Student: What surface does this nanobody cover?

Tutor: A mostly helical patch on a bacterial CdiI immunity protein domain-containing protein, where acidic side chains lie beside methionines, valine and leucine. All structures and binding changes here are computed, not measured.

Student: The target is: MVLEDLIEMLESTDSNTVVKNGFNHPHSYRGFYRDLAFEPARNVRVEDMLADARSALGETFEGWKGGDYTMGRYTECWLSIEGESSGEILGRLLVTYMLGDVA

The starting nanobody is: EVQLAESGGGLVEPGGSLRLSCAASGRNFKSLFMGWGRQAPGKQRELVATIFLHGSLSYVDSVKGRFTISRDNAKNTVYLQMNSLKPEDTAVYYCNAFATVGDSPGTASWGQGTQVTVSS

Modelled complex:
Amino acid sequence: MVLEDLIEMLESTDSNTVVKNGFNHPHSYRGFYRDLAFEPARNVRVEDMLADARSALGETFEGWKGGDYTMGRYTECWLSIEGESSGEILGRLLVTYMLGDVA
Amino acid sequence: EVQLAESGGGLVEPGGSLRLSCAASGRNFKSLFMGWGRQAPGKQRELVATIFLHGSLSYVDSVKGRFTISRDNAKNTVYLQMNSLKPEDTAVYYCNAFATVGDSPGTASWGQGTQVTVSS
């Protein structure tokens, strides 16, 4: 899921909806510094996730080993895995949650 | 709003191939995030593949390099090409859609499911 898809999904959703397994804190993805990553977060509002996603658009982040990387509309989004330089594609997690698959 | 109809499931030998189809009804097909989930007996449903609005794709790791999701906007249809099938791929496969516009934006739909069985 690219950043534009993520923003459009969150904009289409009720801003007061609480997502049990969401995200916060945008940064450069450690697995590929040109990509955007977010930290896992529990019980976050759509409004707060949308604010974090929007704040990353056009923003420049320092990579884990240095360098500056500017995020755009078509930047791929990831969810960081704790203690890893890898992650999951963020959109898969959010689509699962928004599809109501977790009762 | 959106109605989903899956087809193409069946029984296949290990190493075989199947192509699943999902026909979507509705005005806003191009504004749907679409994908496939599966549920094996005694397991939770998992997302398998998703196709987003701006051309990015997502796959669960266990199917990468074997499965391919695609869409045909002219036919309002999403496909899952499943190659090199394994017994572990045995499940009911469900089409899904997430609407970003229309009468009920921010909502999701699931199809009725199609059985895929991989057995020697």

Numbering is sequential along each chain. In the binder, CDR1's Phe33 touches target Asp5 and Met9, while in CDR3, Asn96 touches Leu99 and Gly106 shares a backbone hydrogen bond with Ser12. Is the mutant with Phe33 to Trp, Asn96 to Asp and Gly106 to Ala worth pursuing?

Tutor: No, it is predicted to bind far worse. No reliable pose emerges, so the contacts cannot say which replacement is responsible.

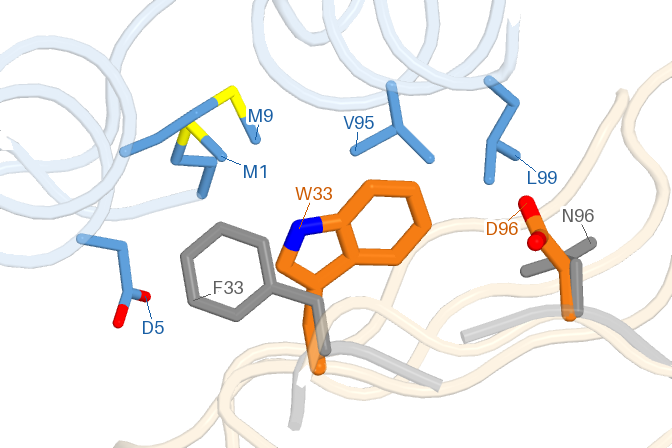
Phe33 to Trp and Asn96 to Asp, overlaid on the earlier pose, with old side chains gray, new ones orange, and target Asp5, Met9, Val95 and Leu99 blue. Only one of the repeated predictions is pictured each time, with dashes for its possible hydrogen bonds; some don't hold up in repeat predictions, and the text doesn't count them.

Student: How would you describe the impact of Phe33 to Asn alone, beside target Asp5 and Met9?

Tutor: Strongly negative in the prediction, again without a dependable pose. A small polar amide probably cannot replace the ring against methionine.

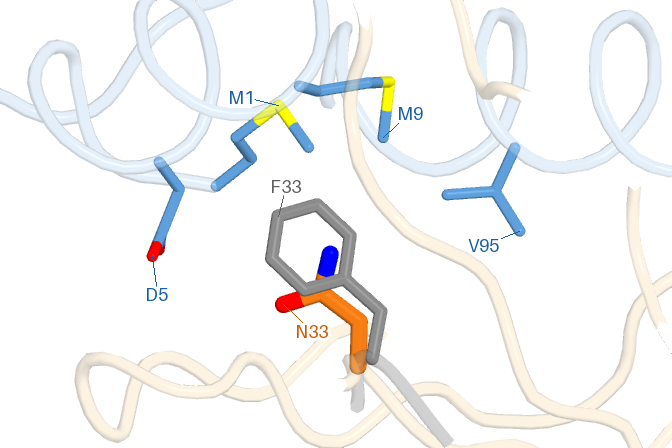
Phe33 to Asn, overlaid on the earlier pose near target Asp5 and Met9.

Student: CDR1's Ser31 has no lasting target contact. Is Ser31 to Asn better, worse or equivalent?

Tutor: Equivalent, as modelled. Asn31 finds no steady partner either. Framework Arg45 gains a backbone hydrogen bond with target Ala103, but the starting design stays.

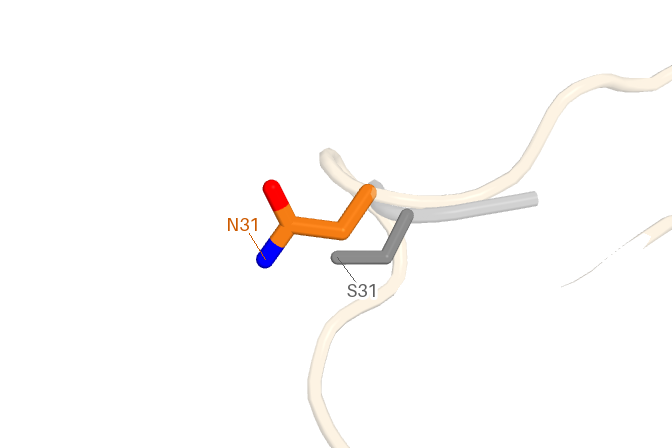
Ser31 to Asn, with no target residue nearby.

Student: Does Gly106 to Ala alone, at the backbone bond to target Ser12, enhance binding?

Tutor: Yes, predicted binding improves greatly, making this the best design so far. Alanine keeps the bond and also rests against Ser12; its methyl group may steady the loop too. Binder Lys30 gains a salt bridge to target Glu8, and binder Leu32 meets Glu8 and Met9, though some contacts elsewhere disappear. The earlier triple mutant hid a useful replacement.

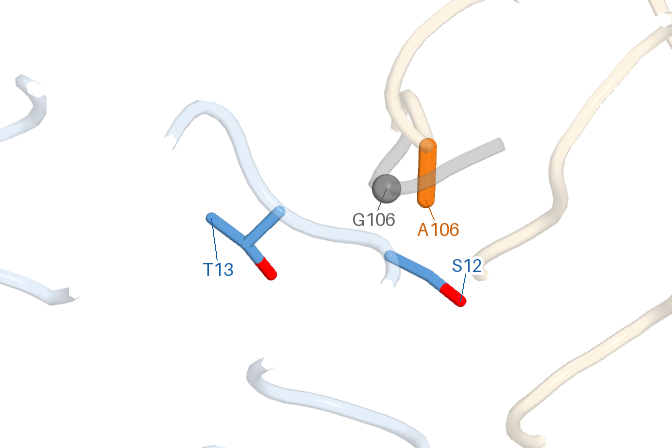
Gly106 to Ala beside target Ser12 and Thr13.

Student: In CDR2, Thr50 grazes target Val95, and His54 hydrogen-bonds to target Glu4, Glu8 and, through backbone, Asp5. Binder Asn96 touches Leu99. What do Thr50 to Gln, His54 to Asn and Asn96 to Glu do to binding?

Tutor: They sharply weaken it in the model. Gln50 contacts Val95 and Glu96 contacts Leu99, but Asn54 retains only the backbone bond. Losing the glutamate bonds may hurt, as may placing a charge beside leucine.

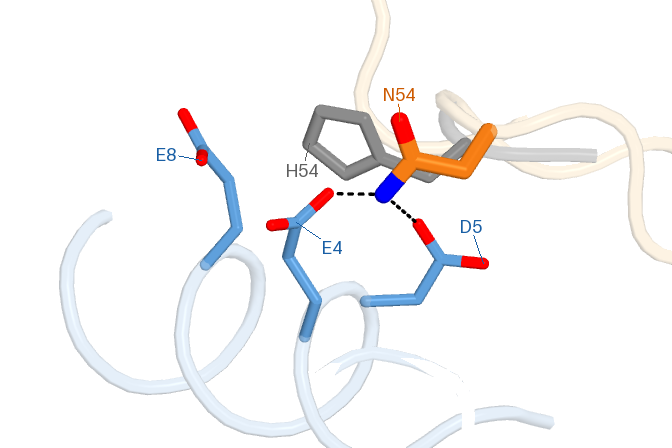
His54 to Asn beside target Glu4, Asp5 and Glu8.

Student: Binder Leu32 lies against target Glu8, Met9 and Ser12; CDR2's Leu53 touches Glu8 and has a backbone bond to Asp5. Is Leu32 to Ile with Leu53 to Arg worth pursuing?

Tutor: Yes, it is expected to bind better, and both carry forward. Ile32 keeps the same partners, while Arg53 adds a salt bridge to Glu8 as Lys30 loses its own. Arginine plausibly suits this acidic edge, though neither replacement is tried alone.

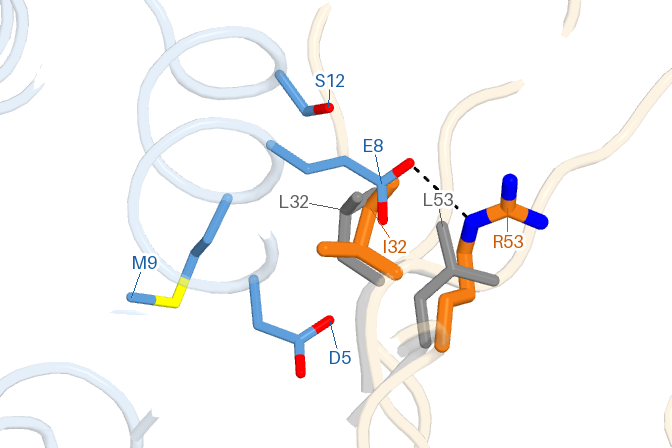
Leu32 to Ile and Leu53 to Arg beside target Asp5, Glu8, Met9 and Ser12.

Student: CDR3's Pro105 touches target Asp14. What is the impact of Pro105 to Leu?

Tutor: Negligible, by prediction, so it is not kept. Leucine reaches Ser12 as well as Asp14, but framework Leu47 leaves target Leu99, perhaps cancelling the gain.

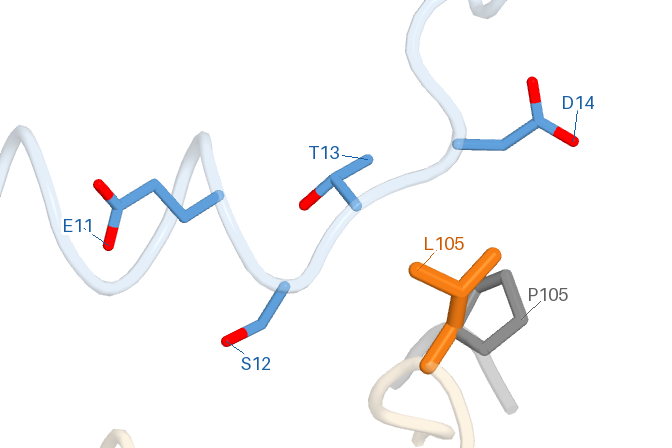
Pro105 to Leu beside target Ser12, Thr13 and Asp14.

Student: Binder Phe33 now nestles among target Met9, Val95, Met98 and Leu99, and binder Thr50 touches Val95. Evaluate Phe33 to Tyr with Thr50 to Ile: better, worse or equivalent?

Tutor: A far worse binder, as computed. Ile50 still meets Val95, but Tyr33 loses Met98 and Leu99. Its hydroxyl may be unwelcome in this oily patch, although isoleucine could contribute.

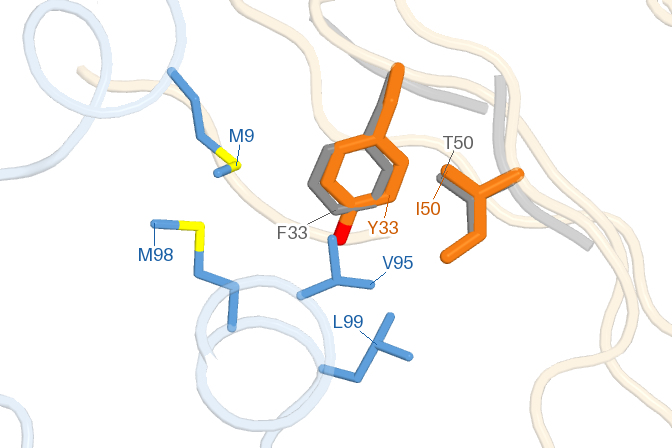
Phe33 to Tyr and Thr50 to Ile beside target Met9, Val95, Met98 and Leu99.

Student: Binder Ser31 still lacks a steady partner. Does Ser31 to Ile enhance binding?

Tutor: No, predicted binding is essentially unaltered, and serine stays. Like asparagine, isoleucine makes no lasting contact, which probably explains the indifference.

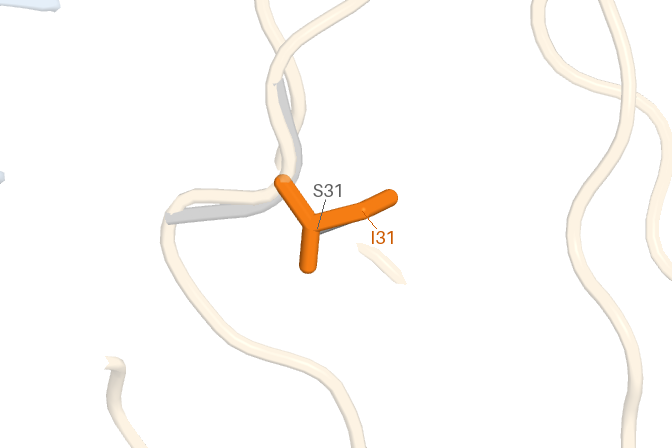
Ser31 to Ile, with no target residue nearby.

Student: In CDR3, Asn96 touches target Leu99, and Phe98 touches target Met9 and Met98. What do Asn96 to Tyr and Phe98 to His do?

Tutor: They greatly weaken modelled binding. Tyr96 adds Val95, while His98 trades both methionines for a hydrogen bond to Ser12, and binder Ala106 loses its backbone bond there. The new contacts probably cannot repay those losses.

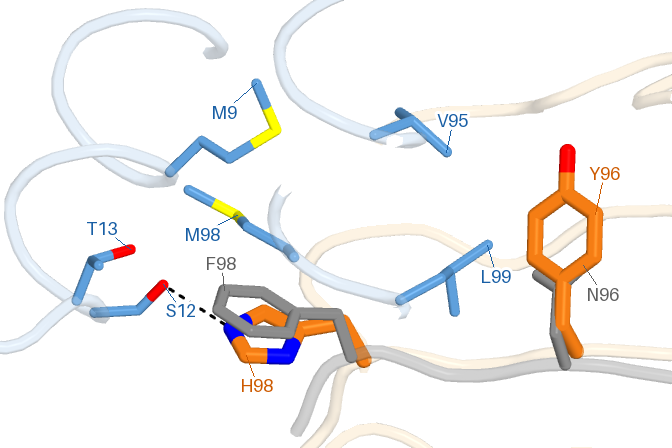
Phe98 to His and Asn96 to Tyr beside target Met9, Ser12, Val95, Met98 and Leu99.

Student: Binder Ile32 contacts target Glu8, Met9 and Ser12, and binder Pro105 contacts Asp14. Is Ile32 to Leu with Pro105 to Tyr worth pursuing?

Tutor: No, it is predicted to bind much worse. Leu32 loses Ser12, Tyr105 only brushes Ser12 and Thr13, and binder Arg53 loses its backbone bond to Asp5. The ring may fit this target loop poorly, but the reversion could also matter.

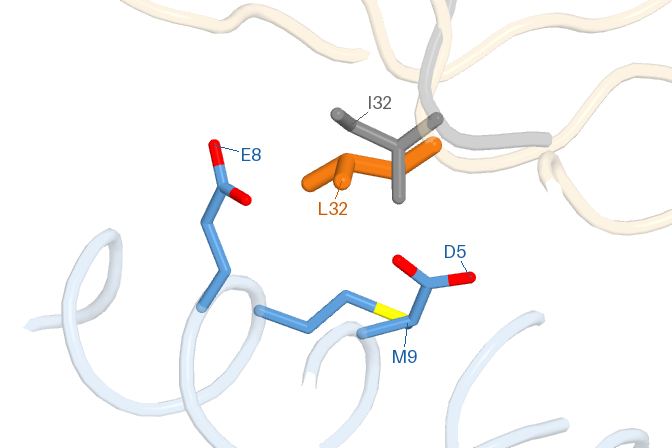
Ile32 to Leu near target Asp5, Glu8 and Met9, with the old binder overlaid on the new pose.

Student: Neither CDR1's Met34 nor CDR2's Ser58 steadily touches the target, while Pro105 meets target Asp14. How would you describe the impact of Met34 to Thr, Ser58 to Leu and Pro105 to Leu?

Tutor: Positive, the prediction says, and this becomes the best design so far. Thr34 stays out of contact, Leu58 reaches target Glu88 and Gly91, and Leu105 spans Ser12, Thr13 and Asp14. Since Leu105 alone changed little, added helix coverage by Leu58 is a plausible, unproven cause.

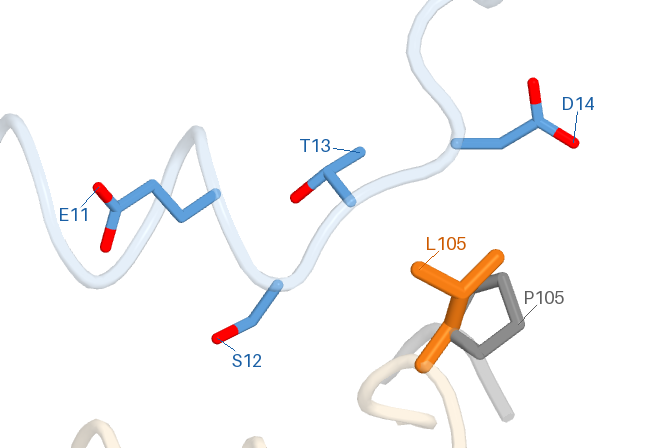
Pro105 to Leu beside target Glu11 through Asp14.

Student: With those leucines so placed, and binder Phe33 in its hydrophobic patch, evaluate Phe33 to Trp, Leu58 to Glu and Leu105 to Phe.

Tutor: Far worse by prediction, with no trustworthy pose to interpret. Tryptophan may be too large, and Glu58 might repel target Glu88, but no replacement is isolated.

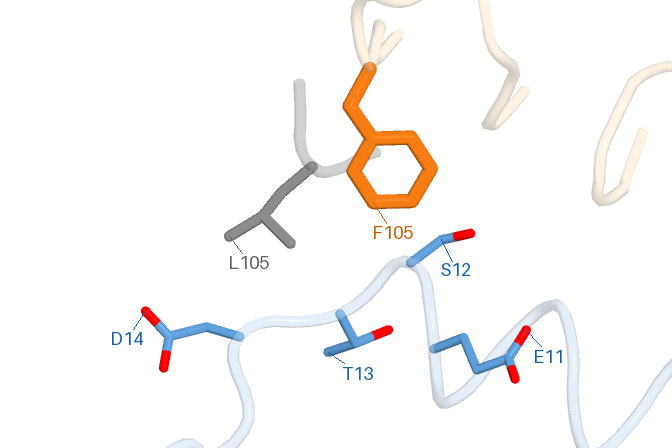
Leu105 to Phe, overlaid on the earlier pose near target Glu11 through Asp14.

Student: Binder Ala106 touches target Ser12 and bonds to its backbone. Does Ala106 to His enhance binding?

Tutor: No, it sharply reduces computed binding. Histidine still touches Ser12, but the backbone bond goes, and neighboring Leu105 loses Ser12 and Thr13. Its bulk probably pries the loops apart.

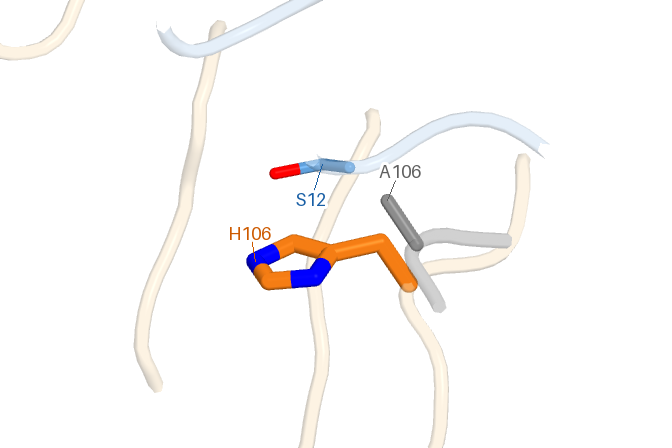
Ala106 to His beside target Ser12.

Student: CDR2's Gly55 makes a backbone hydrogen bond to target Asp5. What does Gly55 to Val do?

Tutor: It severely weakens predicted binding, leaving no credible pose. The turn around Asp5 may need a backbone shape that branched valine cannot easily adopt.

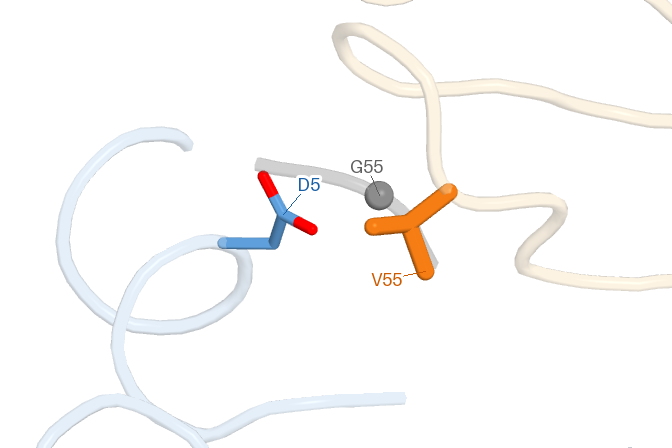
Gly55 to Val, overlaid on the earlier pose near target Asp5.

Student: CDR2's Ser56 touches target Met1 and hydrogen-bonds to Asp5 and the Val2 backbone; binder Phe98 lies on Met9 and Met98. Is Ser56 to Ala with Phe98 to Leu worth pursuing?

Tutor: No, it is expected to bind far worse. Ala56 has no stable contact, Leu98 keeps only Met98, and binder His54 loses its backbone bond to Asp5. Removing either the hydroxyl or the ring could be responsible.

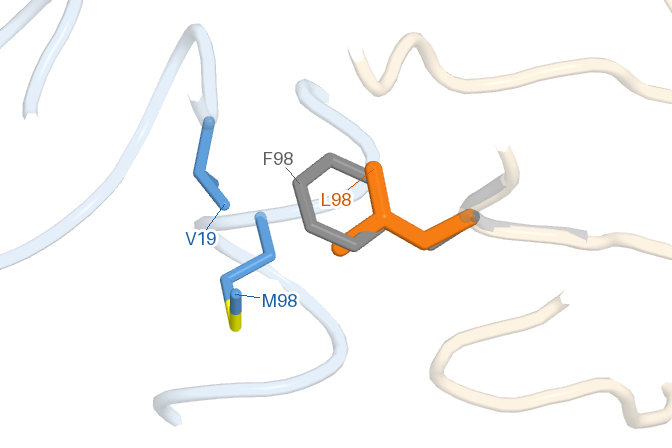
Phe98 to Leu near target Val19 and Met98, with the old binder overlaid on the new pose.

Student: Which design is best overall?

Tutor: The one carrying Ile32, Thr34, Arg53, Leu58, Leu105 and Ala106. It is predicted to bind far better than the start, with a confidently modelled interface.

Its sequence is: EVQLAESGGGLVEPGGSLRLSCAASGRNFKSIFTGWGRQAPGKQRELVATIFRHGSLLYVDSVKGRFTISRDNAKNTVYLQMNSLKPEDTAVYYCNAFATVGDSLATASWGQGTQVTVSS

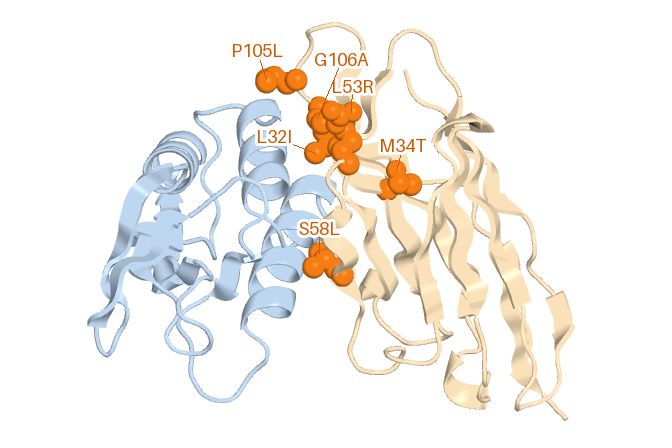
The final complex, with the target pale blue, the binder pale orange and changed side chains as orange spheres.

Student: What does this target want from a binder?

Tutor: The predictions favor phenylalanines at binder positions 33 and 98, covering the patch of target Met9, Val95, Met98 and Leu99, with binder Leu47, Asn96 and Trp110 alongside. Against acidic Glu4, Asp5 and Glu8, they favor positive charge and hydrogen bonding from binder Arg53, His54, Gly55 and Ser56. Beside target Ser12, alanine at binder position 106 gives the clearest single gain. Aliphatic side chains at binder positions 32, 58 and 105 accompany improvements, though only in combinations, while position 31 seems indifferent.

They disfavor bulk at 55 or 106 and a small polar residue at 33. Combined mutants also caution against larger rings at 33, aromatics at 105, acids at 58 or 96, and giving up His54, Ser56 or Phe98.